# Fitting a nanobody to UDP-N-acetylglucosamine kinase

The surface this nanobody covers on UDP-N-acetylglucosamine kinase consists of a β-strand near the start of the chain shown, the helices beside it, and several loops. All structures and outcomes below come from prediction, and none has been measured in an experiment.

Target sequence: MKNKGYEVQLALIATKPELSYLSTLIRYEELYILNPNQARATPKEHHDFIVNHLVDNTRQLEELAIFERIQIYQRDRSCVYDSKENTTSAAEVLQEYLFGKWSKVEEEMLKSGEERLKDLTNRNGC

Starting nanobody: QVQLVESGGGLVQAGGSLRLSCAASGATLSNALMTWFRQAPGKEREFVAAVRWSSGSTTYLPSVKGRFTISRDNAKNTVYLQMSSLKPEDTAVYYCGGIFFGGDDGGLFLLYWGQGTQVTVSS

Predicted complex (target, then binder):
Amino acid sequence: MKNKGYEVQLALIATKPELSYLSTLIRYEELYILNPNQARATPKEHHDFIVNHLVDNTRQLEELAIFERIQIYQRDRSCVYDSKENTTSAAEVLQEYLFGKWSKVEEEMLKSGEERLKDLTNRNGC
Amino acid sequence: QVQLVESGGGLVQAGGSLRLSCAASGATLSNALMTWFRQAPGKEREFVAAVRWSSGSTTYLPSVKGRFTISRDNAKNTVYLQMSSLKPEDTAVYYCGGIFFGGDDGGLFLLYWGQGTQVTVSS
């Protein structure tokens, strides 16, 4: 039974894993330009581990019912799921956004990001 | 590798007290929501208490509010559950859990569980 006097809320960001990983690579190259000795690459295995468990972990948290509200956002801050307005599973919505069909916008983001990364690595001599 | 190790469980008479500890290693807790859950035989895992590491804000299962206190020790990377006025229905395996937000460059979360510590409250 929920206690109406407490509010524990969960906000998730749903982004295709390839776009998320690309963003970490771009950030590494941008930090490298500013301070080569301080830049740190995100290990791909670490990123993959998080992504591979996120849906199941979300389902587990959903079943435990500790959150008053679960919301899922895209990177542009649009809300694509709200447990107070939706009867579907947050984990299922998250699964669709992470691993489902790619939109044209998402494909363009990937292409643009790959070009950005290539330019940054050329500047850094990589 | 985040590891959560619970301790402090045991056998206690009704009305008694126990303090559970959960030592965390392998991660900074600054962005974590640290939790206690319990599971009695034949029942589903049940939320007991949570503390948000950054603010110290706490949340409790209504049936334990006023009897249980969750707290943190920043220096020891440890979360405690002080249990008082224990009842036979508090008998369960108690699990420490951690929800670690803002994973490395991904803005995601990871969920870790400890192995559990048995609490048995006799009448």

Numbering is sequential along each chain and follows no antibody scheme. Each trial is compared with the parent sequence, meaning the best design up to that point. Replacements are always in the binder.

## 1. D105I+G107L+F109L

The CDR3 combination D105I+G107L+F109L is computed to be unfavorable. Neither the starting nanobody nor this variant can be placed reliably on the target, so contacts cannot explain the difference. Making the loop more aliphatic in this way is not enough to define an interface, and the starting design stays.

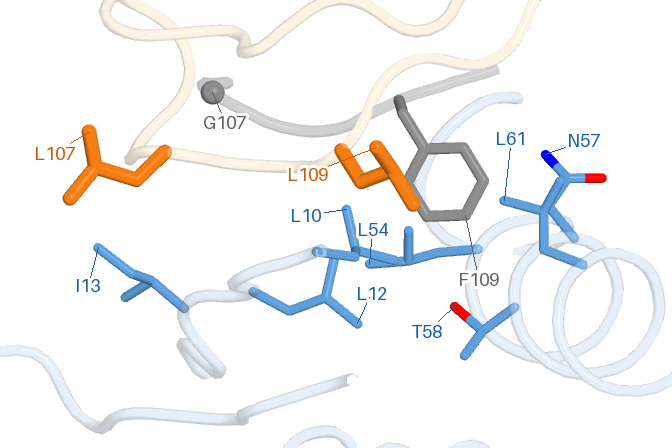
Binder replacements F109L and G107L, with old side chains in gray, new ones in orange, and target residues including L10, L12 and L54 in blue. Dashes in these pictures mark polar contacts in a single prediction; the text follows the consensus of the predictions, so the two can differ.

## 2. L33F+F109L+L111M

With L33F+F109L+L111M, computed binding goes down. CDR1 gains an aromatic ring, while CDR3 loses one and gains a flexible methionine. This reshuffling of hydrophobic shapes leaves the binding mode uncertain, and none of it is kept.

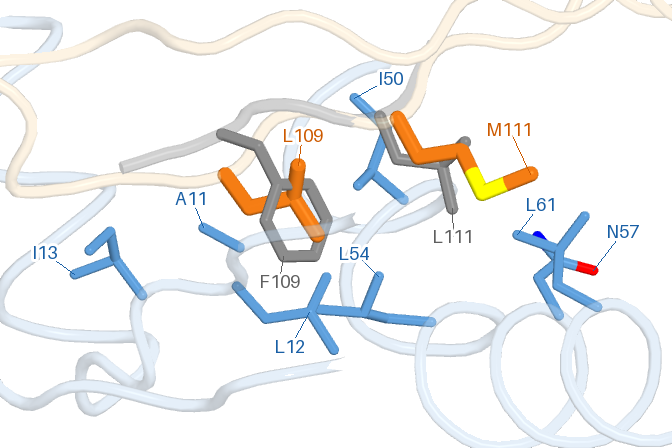
F109L and L111M near target L12, I50 and L61, with the old binder overlaid on the new pose.

## 3. N31D+F109P+L110P

For N31D+F109P+L110P, the predicted effect is negative. CDR1 gains a charge, and consecutive prolines restrict the CDR3 backbone while removing two large hydrophobic side chains. Any of these could hurt, but there is no trustworthy pose to check against. The parent sequence is unchanged.

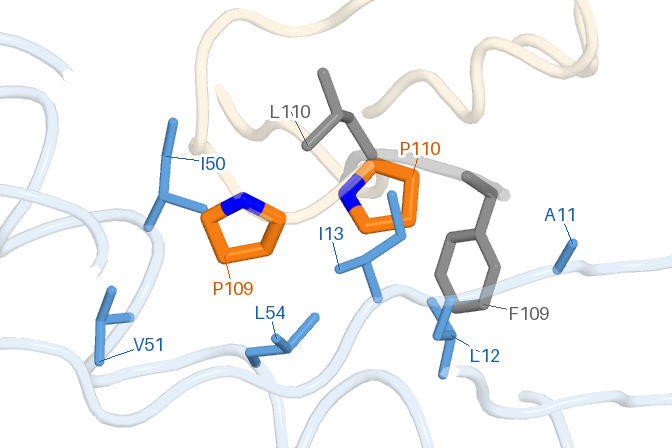
F109P and L110P beside target L12, I50 and V51, with the old binder superimposed on the new pose.

## 4. D105S+L110Y+L111S

D105S+L110Y+L111S sends computed binding down. CDR3 trades an acid and two leucines for three hydroxyl-bearing residues. The position of the nanobody remains unresolved, as does the cause of the drop, and the variant is set aside.

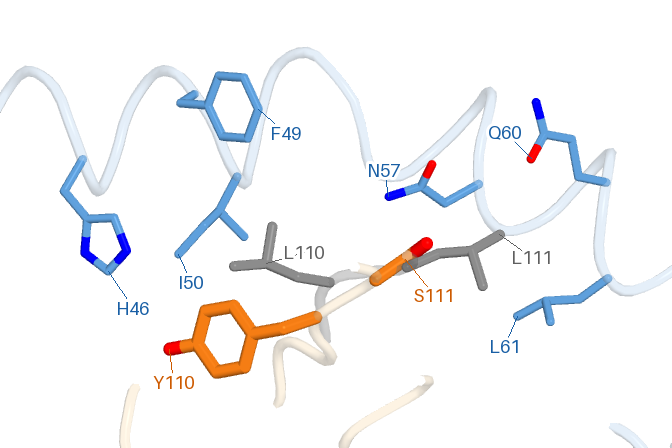
L110Y and L111S with target F49, I50, N57 and L61.

## 5. D105G+F109P+L110P

The set D105G+F109P+L110P is computed to be unfavorable and is dropped, again without a dependable pose. The proline pair has now lost with two different companions. That suggests it suits the loop poorly, although it is not tested alone.

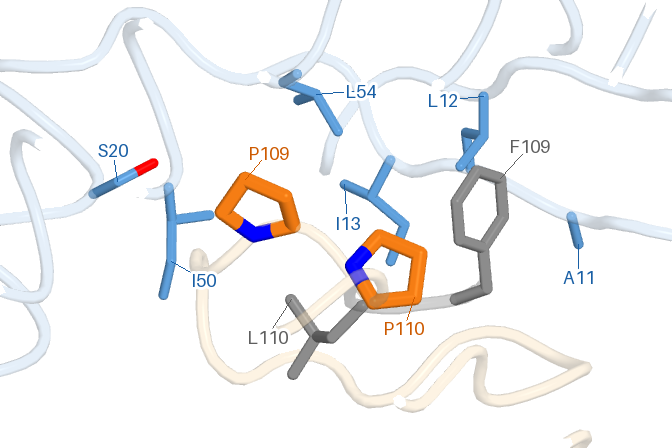
F109P and L110P near target I13, S20 and L54, with the old binder laid over the new pose.

## 6. F101M+Y112I

After F101M+Y112I, computed binding is about the same. Two CDR3 aromatics become nonaromatic hydrophobic residues, and neither version settles into a clear binding mode. The tie therefore says little about what these positions could do in a formed interface. The starting design remains the parent sequence.

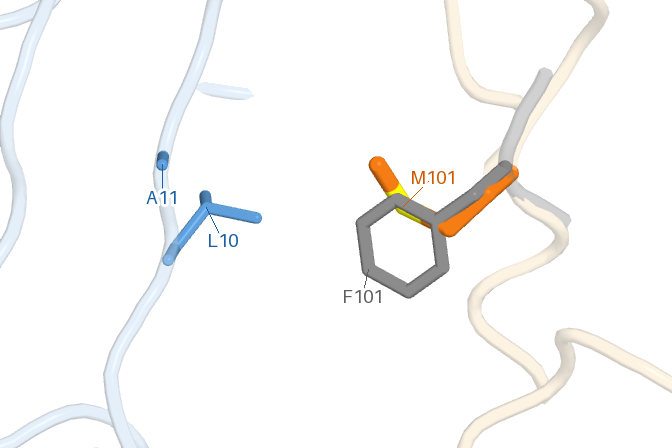
F101M next to target L10 and A11.

## 7. D104N+D105G+F109Y

The predicted effect of D104N+D105G+F109Y is positive, and the complex now has a credible pose. Binder Y109 rests against target L12, L54, N57 and L61, bridging the strand and a helix. It also hydrogen bonds to the backbone of target N57 and T58 and to the T58 side chain. Tyrosine suits such a site because its ring can cover leucines while its hydroxyl reaches polar partners.

Binder N104 and G105 make no consistent target contact, though removing two negative charges and adding flexibility may help the loop settle. Y109 offers the most visible explanation, but the credit cannot be divided. All three replacements carry forward.

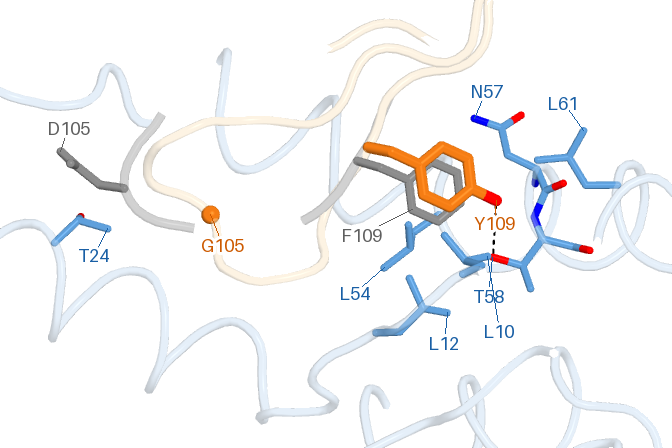
F109Y and D105G with target L12, L54, N57, T58 and L61.

## 8. G103D+G106S

With G103D+G106S, computed binding goes up. Binder G106 only grazes target I13, whereas S106 forms a backbone-to-backbone hydrogen bond with it. Since that bond uses no side chain, and D103 has no persistent target partner, the benefit may come from replacing two flexible glycines and narrowing the loop's range of shapes.

Elsewhere, binder L33 gains packing against target V8, and binder L108 loses its packing against target I50. Both replacements join the parent sequence.

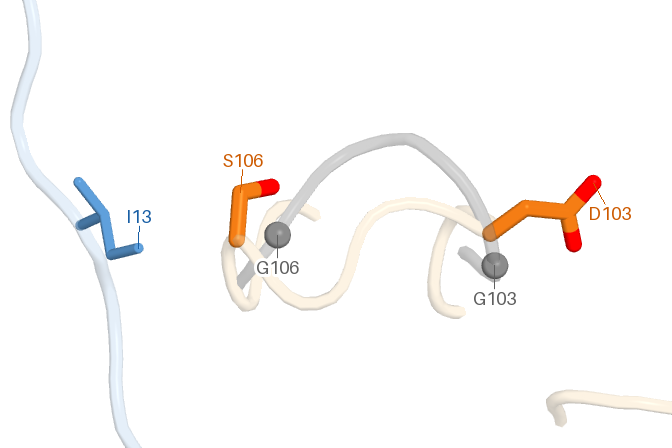
G106S and G103D, shown with target I13.

## 9. S106R+Y109S

S106R+Y109S is computed to be strongly unfavorable, and the nanobody can no longer be placed with confidence. In the parent sequence, Y109 lies against target L10, L12, L54, N57 and L61 and hydrogen bonds to T58. Serine keeps a hydroxyl but has neither the reach nor the ring to do the same. A bulky arginine at 106 might also disturb the backbone bond to target I13. Neither replacement is kept.

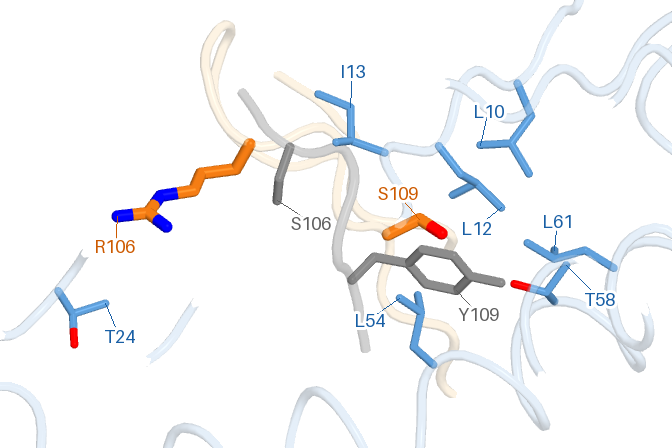
Y109S and S106R among target L12, I13, L54, T58 and L61.

## 10. T59W+F101E+Y109A

With T59W+F101E+Y109A, computed binding goes down sharply, and the defined pose disappears. Three packing residues change at once. Binder T59, against target Y6, becomes much larger; binder F101, against target L10, becomes charged; and Y109 shrinks to a methyl side chain. Each is a plausible cause, though the lost tyrosine echoes trial 9. The parent sequence stands.

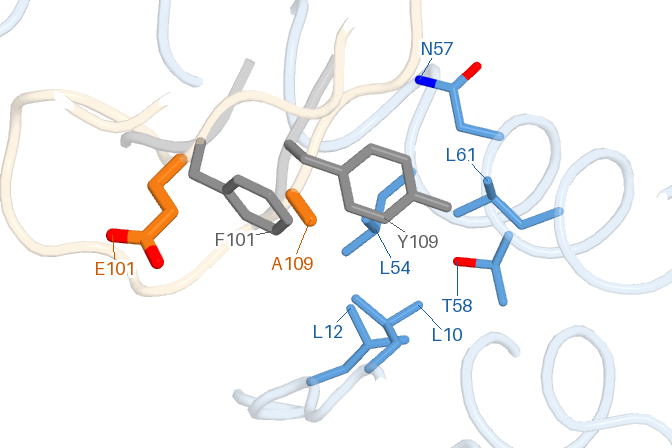
Y109A and F101E with target L10, L12, L54 and T58.

## 11. S106D+L108V+Y109F

For S106D+L108V+Y109F, the predicted effect is strongly negative, with no reliable pose left. Phenylalanine preserves the ring at 109 but cannot make side-chain hydrogen bonds to target T58. Together with trial 7, this hints that the hydroxyl matters.

However, S106D also puts a charge on the residue bonded to target I13, and L108V shortens a side chain that only just reaches target L12, I50 and L54. All three are discarded.

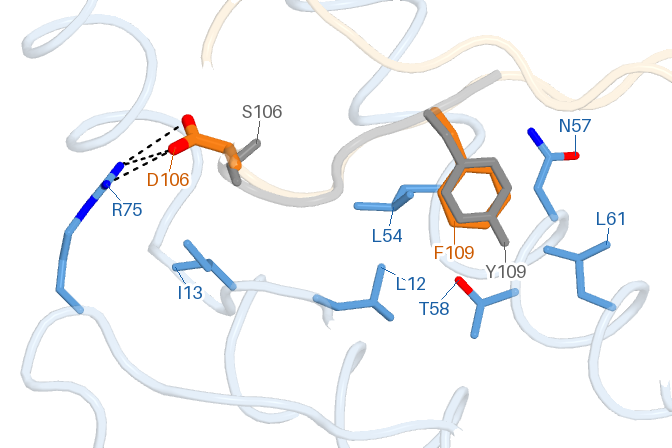
Y109F and S106D beside target I13, L54, T58 and R75.

## 12. I99E+G107H+L108F

I99E+G107H+L108F is computed to be highly unfavorable, and the binding mode becomes uncertain. Binder I99 sits against target L61 and F67, where burying a glutamate would probably be costly. Binder G107 skims target L10, A11 and L12, so histidine could crowd the strand. L108F enlarges a lightly engaged side chain, but its effect cannot be separated from the others. Nothing carries forward.

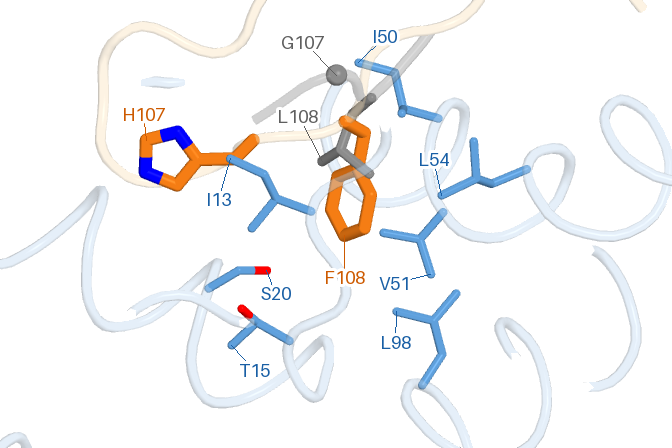
L108F and G107H with target I13, S20, I50, V51 and L54.

## 13. T35M+L108Y+L110M

With T35M+L108Y+L110M, computed binding goes up by a large margin. Where L108 makes only glancing contact, binder Y108 nestles among target S20, H47, I50, V51, L54 and L98 and hydrogen bonds to the backbone of T15. As at 109, a tyrosine appears to fill a largely hydrophobic site that also offers a polar partner.

Binder M35, like the threonine it replaces, just brushes target I66. Binder M110 keeps the contact with target I50 but gives up F49. Elsewhere, binder F47 gains packing with target I66, binder T59 with target V8, and binder R52 bonds to the backbone of target Q9. Binder R45 loses its contact with target L64, and binder S106 its bond to target I13.

The contacts point to Y108 as the likeliest contributor, though no variant isolates it. All three replacements enter the parent sequence.

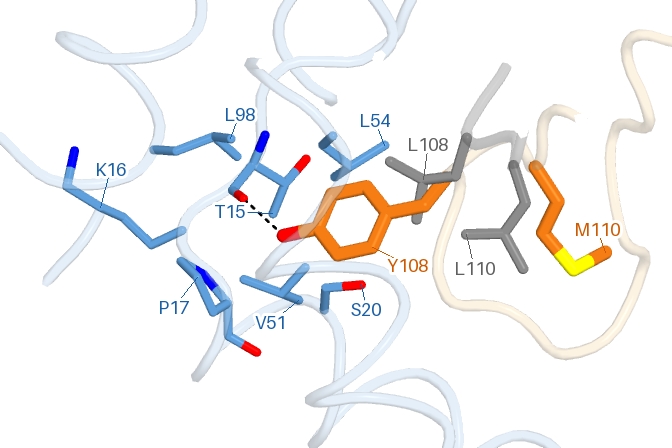
L108Y and L110M with target T15, S20, V51, L54 and L98.

## 14. A50L+G105Q+G107F

The predicted effect of A50L+G105Q+G107F is negative, even though each new side chain finds a partner. Binder L50 meets target V8, and binder F107 lies against target I13 and R75. Binder Q105 contacts target T24 and R27, with its backbone hydrogen bond moving from R75 to R27. Binder L111 also gains target Q60.

The cost may lie along the target strand, where V8, Q9 and L10 lose their contacts with binder L33, R52 and I99, respectively. Perhaps the added bulk shifts the nanobody, or the loop needs its glycines. The parent sequence is retained.

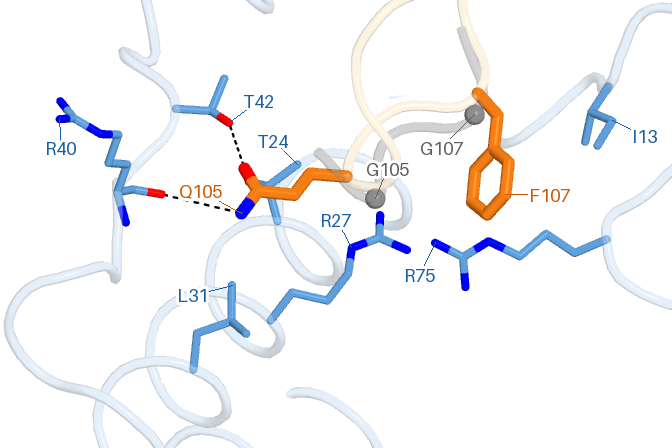
G105Q and G107F near target I13, T24, R27 and R75.

## 15. A50T+L111T

A50T+L111T takes computed binding down steeply. Binder L111 covers target N57 and L61, while the shorter, more polar threonine keeps only L61. Binder T50 makes marginal contact with target V8, where alanine has no steady partner.

Binder L33, F47 and R52 lose their contacts with target V8, Y6 and Q9, respectively, while binder R45 gains target L64 and binder M110 gains target F49. As in trial 14, a larger residue at 50 accompanies lost strand contacts, but either replacement could be responsible. Neither is adopted.

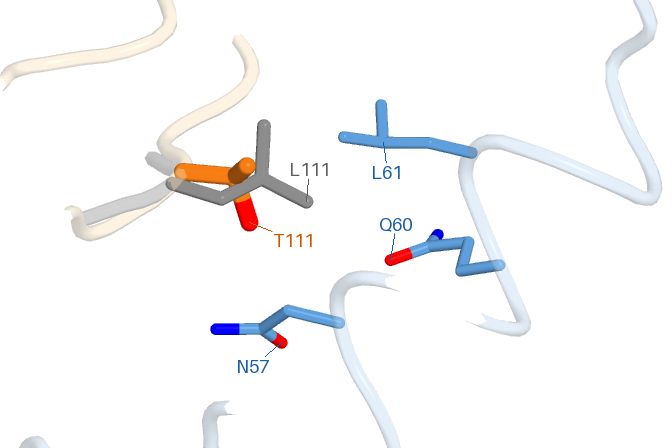
L111T beside target N57, Q60 and L61.

## What this target wants from a binder

The best design is the one from trial 13, with predicted binding far above that of the start. It carries T35M+G103D+D104N+D105G+G106S+L108Y+F109Y+L110M.

Final nanobody: QVQLVESGGGLVQAGGSLRLSCAASGATLSNALMMWFRQAPGKEREFVAAVRWSSGSTTYLPSVKGRFTISRDNAKNTVYLQMSSLKPEDTAVYYCGGIFFGDNGSGYYMLYWGQGTQVTVSS

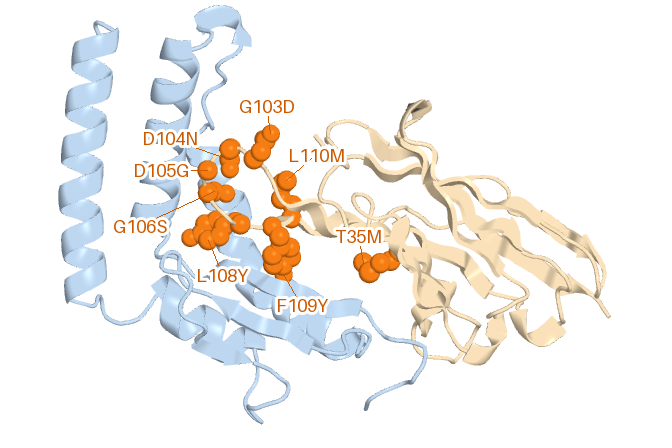
The final complex, with the target in pale blue, the binder in pale orange, and side chains that differ from the start as orange spheres.

The predictions favor tyrosines at binder 108 and 109, each combining hydrophobic packing with hydrogen bonding, to target T15 and T58 respectively. Around them, they favor nonpolar side chains: binder I99 against target L10, L61 and F67, binder M110 against target I50, and binder L111 against target N57 and L61.

Binder residues 103 to 107 are small or polar in the favored design. The backbones of D103, G105 and S106 supply hydrogen bonds to target R27, R75 and S20, and binder N104 bonds to target T42.

The modelled interface also extends beyond CDR3. Binder L33, R52 and T59 hold the target strand at V8 and Q9, while the framework aromatics F37, F47 and W113 together cover target Y6, Q60, L64 and I66.

Because every trial combines replacements, the cautions apply to combinations. The predictions disfavor those that remove Y109, put glutamate at 99 or 101, shorten L111 to a polar residue, place prolines at 109 and 110, or add bulk at 50 or 107. They do not appear to reward new contacts that come at the expense of the hold on the target strand.